# Mutating a minibinder against a Marchantiales DM2 domain-containing protein

Target, a DM2 domain-containing protein from Marchantiales: MVLPAVKAAAAAAAKAAKKAAPKVPKAPGAVGSHGLTKAFTVSPALKKFVGTAEISRTETMKKLWAYIKDKNLQDPMAKREIVCDETLKQLFPEKERINFLEIPRLLSAHFPKKGQS

Starting minibinder: PSPREEDNAVYLLMLQIAMVQDNPGSLDLKRAGRRSIRRVKRRFPHSVRVQALADFLERVINQ

Predicted starting complex, target first:
Amino acid sequence: MVLPAVKAAAAAAAKAAKKAAPKVPKAPGAVGSHGLTKAFTVSPALKKFVGTAEISRTETMKKLWAYIKDKNLQDPMAKREIVCDETLKQLFPEKERINFLEIPRLLSAHFPKKGQS
Amino acid sequence: PSPREEDNAVYLLMLQIAMVQDNPGSLDLKRAGRRSIRRVKRRFPHSVRVQALADFLERVINQ
């Protein structure tokens, strides 16, 4: 019975230290079951982008950011700006460029409003 | 502030952390991060999630 007792003691000490200033955790909200982690049925355009009919806002943001990095869509002179390629224009119609501050609002348009359906 | 506004703030802070970490030399992103930290700490003074993410972003900026 070596593992349980040793792990329990180490976990308690590490938890106290973790509050001080961890590196990038997978998110302070990894424990919370909120609207950001709940999967919703999304618009047809977002479904095409992420490849599934249901996805959460947090998972969508992760996929979007991974896509932006993979395709080098950040403006090298203005890292806050994303230059939309043909794929992103399907998500964000008539947008040649977007500021990252707009992304939560623009993505929210692809999720159900106020109600969960 | 509404629960939706709080969720949007959390969502934005998570994105800003990732962007600053992936672009550590970008003063533009760091300045935008500092503005967001100030704004969200004022607007969500009692949100444990927002405060924790804002503090984390500040540490990432100051790396």

All structures and binding outcomes here were computed, not measured.

## 1. Tyr11→Ala + Phe56→Tyr

This pair was predicted to improve binding greatly and became the baseline. In the binder's first helix, Tyr11 had touched target Leu36, Met61 and Pro104 and hydrogen-bonded to the Arg57 backbone. Ala11 sat against target Thr58 and Met61 in a shifted pose, which brought binder Asn8 onto target Pro104 and binder Ala18 onto target Trp65. In the third helix, Tyr56 lost phenylalanine's contacts with target Pro22 and Val24. Less bulk at position 11 may have let the first helix settle better, although neither mutation was tested alone.

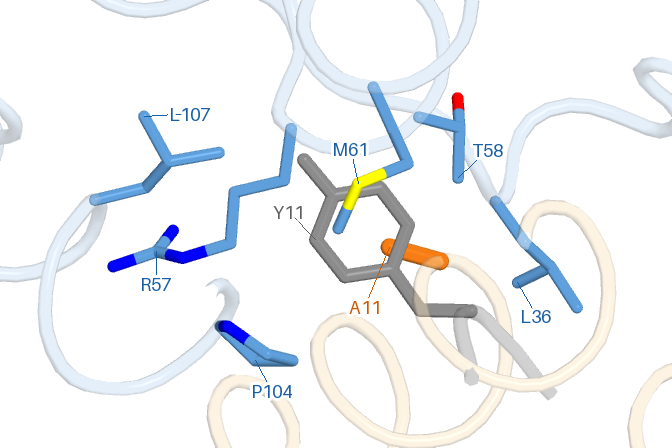
Tyr11→Ala near target Arg57, Thr58 and Met61, with the old side chain gray, the new one orange and target residues blue. Here and below, any dashes link polar atoms that lie close in one sampled model; only those that persist from model to model count as bonds in the text.

## 2. Arg4→His + Gln16→Thr + Met19→Leu

Predicted binding was far weaker with these first-helix mutations, and no reliable complex emerged. Arg4 had been near the like-charged target Arg57, Gln16 against target Phe100, and Met19 against target Trp65 and Phe100. Shorter, branched side chains at 16 and 19 may have fitted those rings poorly.

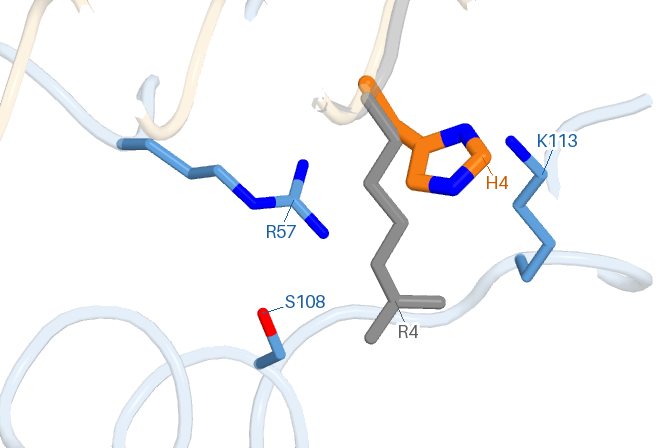
Arg4→His overlaid on the earlier pose, near target Arg57, Ser108 and Lys113.

## 3. Leu12→Ile + Asn23→Ile + Ser26→Leu

The combination was predicted to be strongly deleterious and could not be placed with confidence. Binder Leu12 had nestled among target Phe100, Leu101 and Pro104. In the following loop, Asn23 had hydrogen-bonded to target Gln74 and Lys79, while Ser26 grazed that lysine. Isoleucine's side chain cannot form hydrogen bonds, one plausible cost alongside its altered branching at position 12.

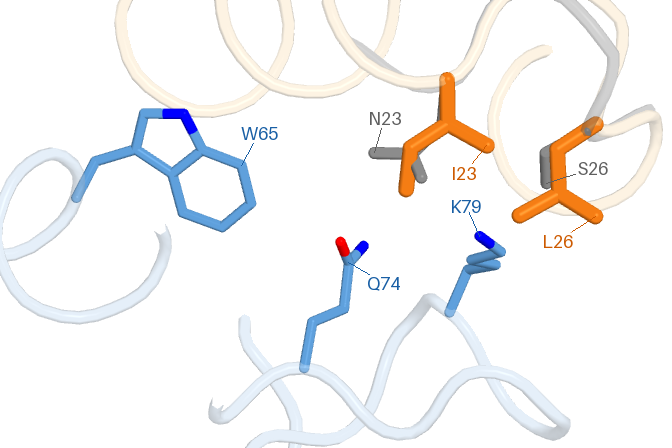
Asn23→Ile and Ser26→Leu overlaid on the earlier pose, near target Trp65, Gln74 and Lys79.

## 4. Leu53→Trp

Predicted binding was stronger, so Trp53 entered the baseline. Leucine at this third-helix position had made no consistent target contact. The larger indole reached target Ala27, Pro28 and Val31, and as the pose moved, binder Ala52 and Tyr56 met target Pro28 and Pro25, respectively. The added nonpolar packing probably helped.

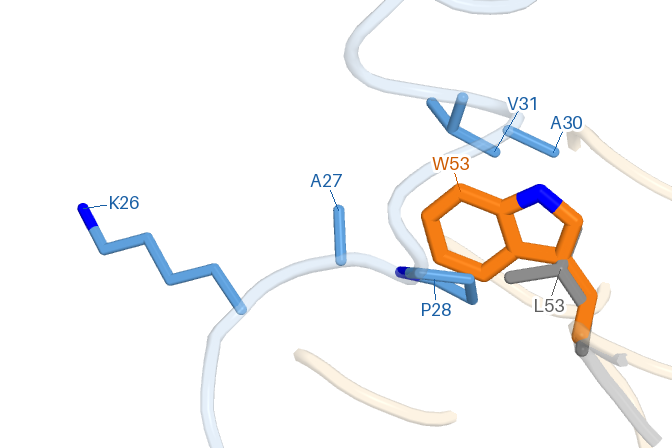
Leu53→Trp beside target Ala27, Pro28 and Val31.

## 5. Val48→Thr

This mutation was predicted to impair binding severely. Neither side chain at this third-helix site engaged the target consistently. Elsewhere, binder Ala32 left target Phe100 while binder Asp7 gained target Leu36, but such changes did not readily explain so large a loss.

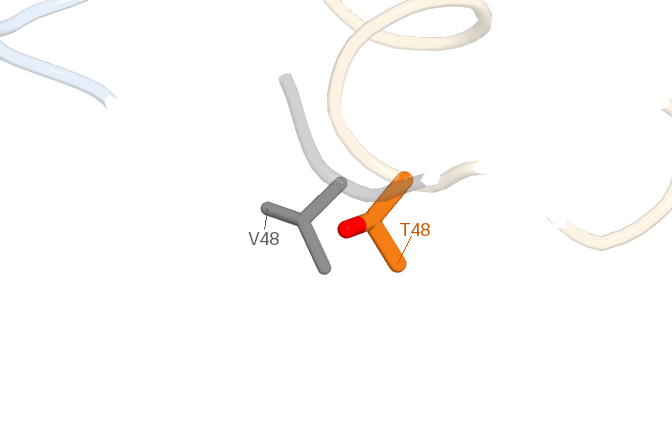
Val48→Thr, with no target residue close enough to draw.

## 6. Met14→Trp + Leu29→Phe + Val60→Met

Together these were predicted to be highly deleterious, leaving no trustworthy pose. Met14 had rested on target Thr58, and second-helix Leu29 on target Lys79 and Arg80, whereas Val60 had no regular partner. Rigid aromatic rings may have crowded sites that suited aliphatic chains.

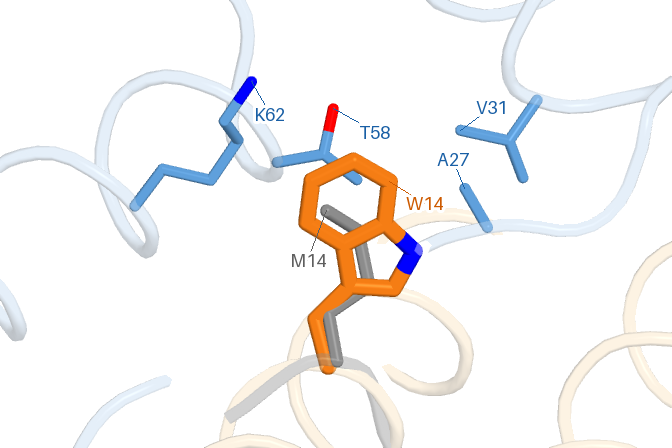
Met14→Trp overlaid on the earlier pose, near target Val31, Thr58 and Lys62.

## 7. Val40→Ala + Val48→Thr

This variant had weaker predicted binding. Neither binder position held a lasting target contact before or after. Trimming Val40 in the second helix might have loosened the binder's own packing, but the interface offered no clear cause.

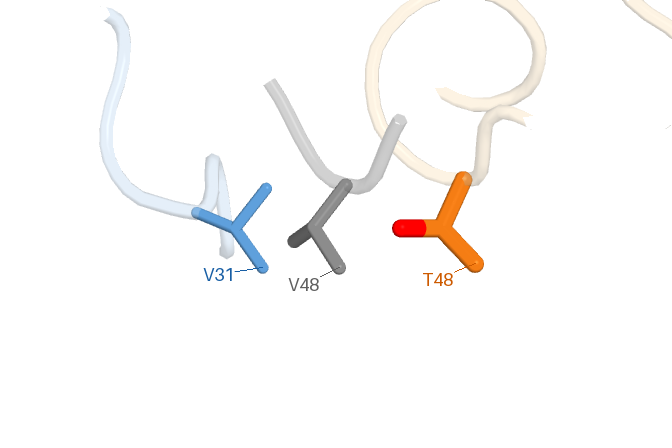
Val48→Thr with target Val31.

## 8. Val48→Thr + Arg49→Lys + Trp53→Leu

These third-helix mutations were predicted to be beneficial, and all were carried forward. Arg49 had only brushed target Leu36 and Thr37; Lys49 lay against Leu36 and hydrogen-bonded to its backbone. Binder Asp7 and Val10 also gained target Thr37, while restoring Leu53 gave up tryptophan's packing around target Pro28. A better hold on the target's Leu36 loop may have outweighed that loss, though the lysine's contribution was not isolated.

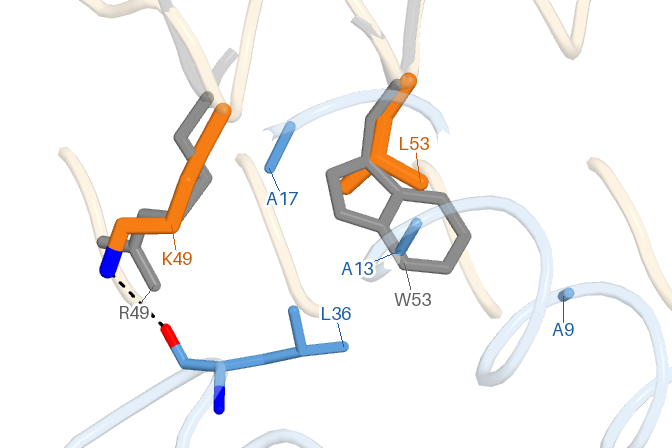
Trp53→Leu and Arg49→Lys near target Ala13 and Leu36, with the old binder overlaid on the new pose.

## 9. Leu53→Phe

Phenylalanine here was predicted to impair binding. Unlike leucine, it reached target Leu36, but the pose shifted and binder Ala32 lost target Phe100. The new contact apparently did not repay the rearrangement.

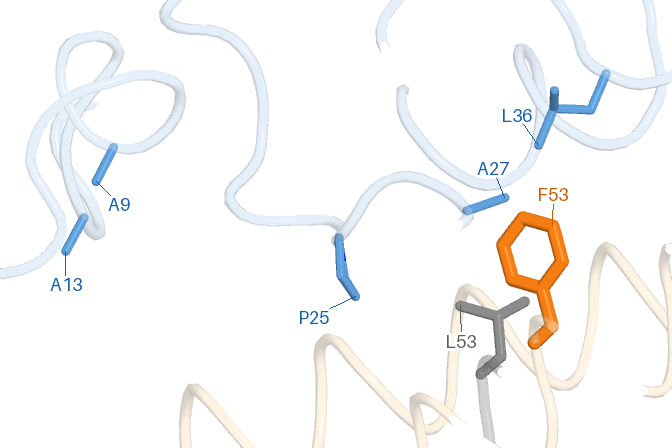
Leu53→Phe near target Pro25, Ala27 and Leu36.

## 10. Arg4→Glu + Thr48→Pro

The pair was predicted to be neutral, so the baseline stayed. Binder Arg4 had hydrogen-bonded to the target Pro112 backbone despite lying near positive Arg57. Glu4 instead formed a salt bridge with target Arg57 and a hydrogen bond with Ser108, perhaps an even trade. Binder Pro48 merely skimmed target Ala16.

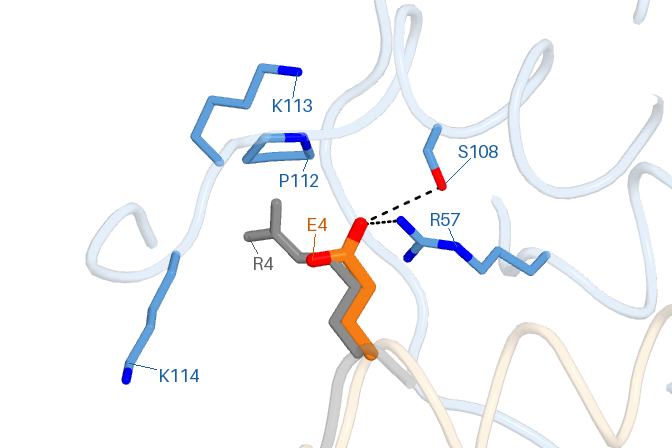
Arg4→Glu beside target Arg57, Ser108 and Pro112.

## 11. Val10→Phe + Ala32→Thr

Predicted binding became much weaker. Binder position 10 exchanged target Thr37 for Leu36 and Thr58, while position 32 kept target Phe100 and added Arg80 and Leu101. However, the pose moved, and binder Asn8 and Ala11 both lost their interactions with target Arg57. The extra bulk may have unseated the first helix.

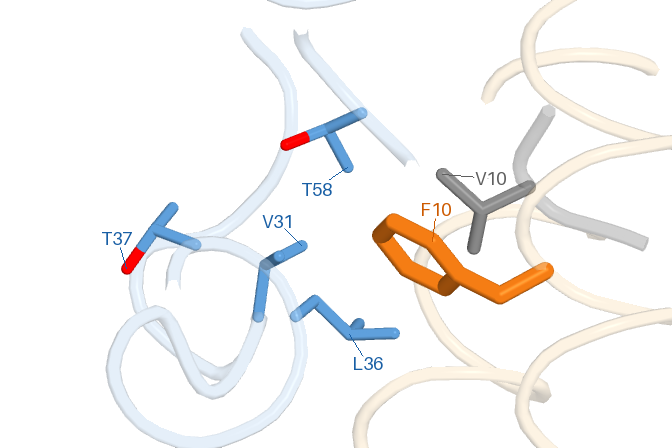
Val10→Phe near target Leu36, Thr37 and Thr58.

## 12. Asp7→Met

This first-helix mutation was predicted to be deleterious. Aspartate had touched target Thr37, whereas methionine extended to Leu36, Phe40 and Arg57. The accompanying shift separated binder Ala11 from target Met61 and broke binder Lys49's hydrogen bond to target Leu36, probably costing more than the hydrophobic packing supplied.

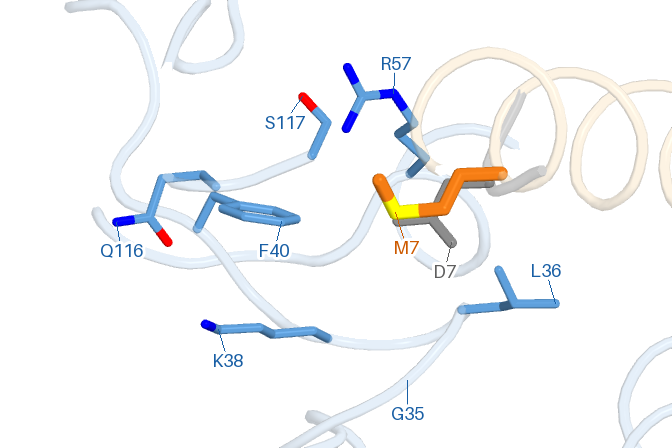
Asp7→Met near target Leu36, Phe40 and Arg57.

## 13. Arg4→Glu + Ala18→Glu

Predicted binding was essentially unchanged, and neither mutation was kept. Glu4 again traded the hydrogen bond to target Pro112 for a salt bridge with Arg57. Glu18 leaned on target Trp65, as alanine had. Once more, a variant with better charge pairing showed no net advantage.

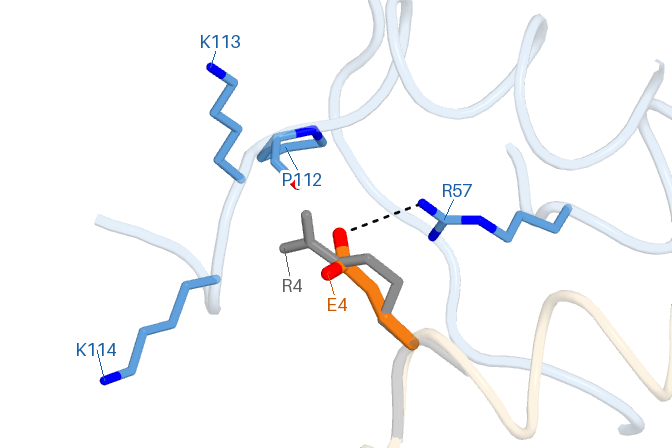
Arg4→Glu near target Arg57 and Pro112, with the old binder overlaid on the new pose.

## 14. Gln16→Glu + Met19→Glu

These mutations were predicted to impair binding drastically, and no dependable arrangement was found. Gln16 and Met19 had covered target Phe100, with the methionine also reaching Trp65. Burying carboxylates against aromatic rings would mean stripping away their water, a likely penalty.

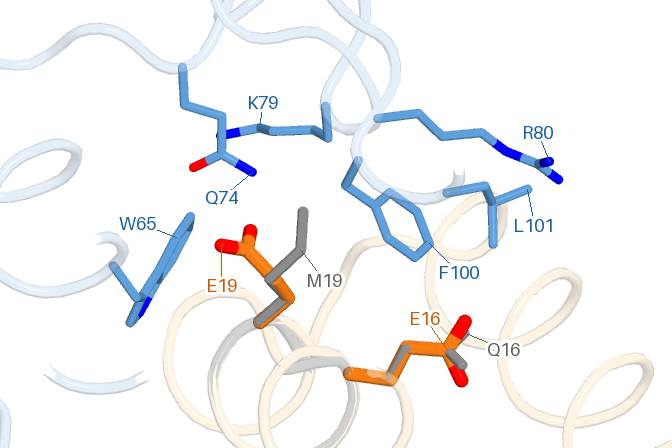
Gln16→Glu and Met19→Glu overlaid on the earlier pose, near target Trp65 and Phe100.

## 15. Ala11→Leu

With leucine, predicted binding was weaker. Alanine had fitted against target Arg57, Thr58 and Met61; leucine lost Met61 and picked up Leu36 and Pro104. The pose changed, removing binder Arg4's hydrogen bond to target Pro112. As in the first variant, position 11 seemed to favor a small residue.

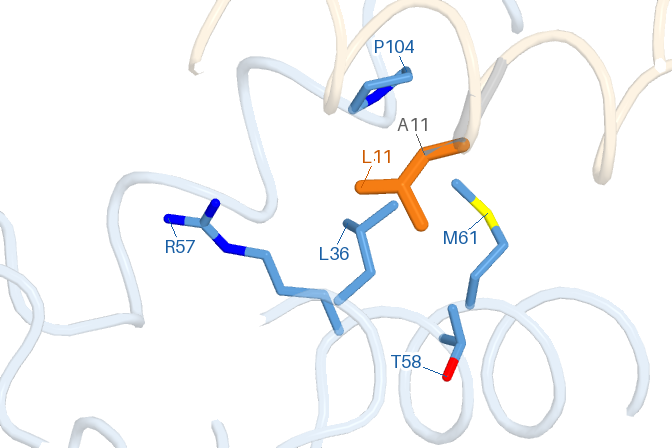
Ala11→Leu near target Arg57, Thr58 and Met61, with the old binder overlaid on the new pose.

## 16. Ala18→Tyr + Ala52→Tyr

The tyrosines were predicted to be deleterious. Tyr18 retained target Trp65 and added Met61 and Lys62, while binder position 52 still lacked a stable partner. Binder Asp7 and Val10 left target Thr37, and binder Asn8 lost its hydrogen bond to target Arg57, suggesting that added bulk had displaced the first helix.

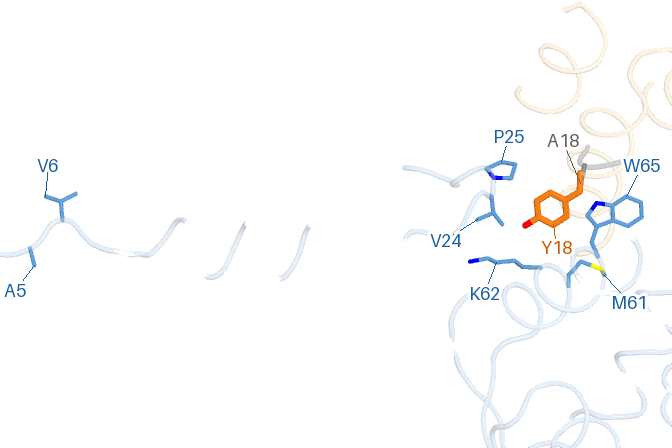
Ala18→Tyr near target Met61, Lys62 and Trp65.

## 17. Thr48→Val

This reversion was predicted to weaken binding sharply. Neither residue contacted the target steadily, although the pose shifted and binder Asn23 lost its hydrogen bond to target Gln74. The opposite mutation had also fared very poorly in variant 5, so the preference seemed to depend on binder positions 49 and 53, for reasons the contacts left unclear.

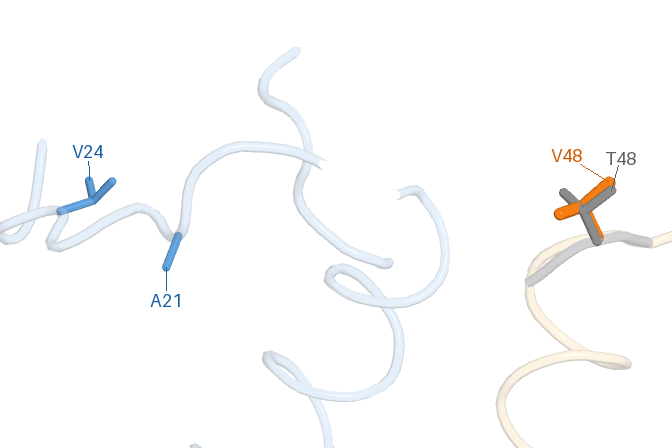
Thr48→Val with target Ala21 and Val24.

## What the predictions favored

The best design was variant 8, with far stronger predicted binding than the start and a confidently modelled interface. Its net changes were Tyr11→Ala + Val48→Thr + Arg49→Lys + Phe56→Tyr.

Final sequence: PSPREEDNAVALLMLQIAMVQDNPGSLDLKRAGRRSIRRVKRRFPHSTKVQALADYLERVINQ

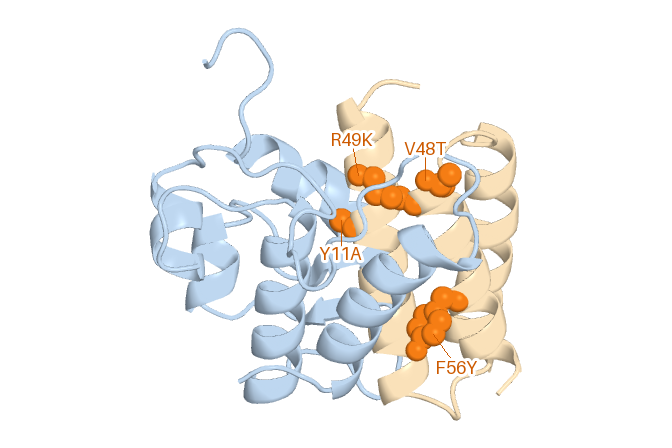
The whole final complex, with the target pale blue, the binder pale orange and side chains differing from the start as orange spheres.

The predictions favored a first helix laying aliphatic Leu12, Leu15 and Met19 across the target's hydrophobic patch of Met61, Trp65, Phe100, Leu101 and Pro104. Uncharged binder Gln16, Leu29 and Ala32 completed the cover of target Phe100, and a small side chain suited binder position 11.

Polar contacts bordered this core in the best model: binder Asn8 with target Arg57 and Ser108, Asp22 with target Trp65, Asn23 with target Gln74 and Lys79, and Asp28 with target Arg80. Binder Lys49 held the target Leu36 backbone and was favored in combination with Thr48.

The models argued against paired acidic residues at binder positions 16 and 19, and against extra bulk at 7 and 11. Aromatics at 10, 14, 18 and 29 also looked risky, though each was tried only with other mutations. Larger side chains often gained local contacts while disturbing others, so the predictions generally favored preserving the fit of the first helix.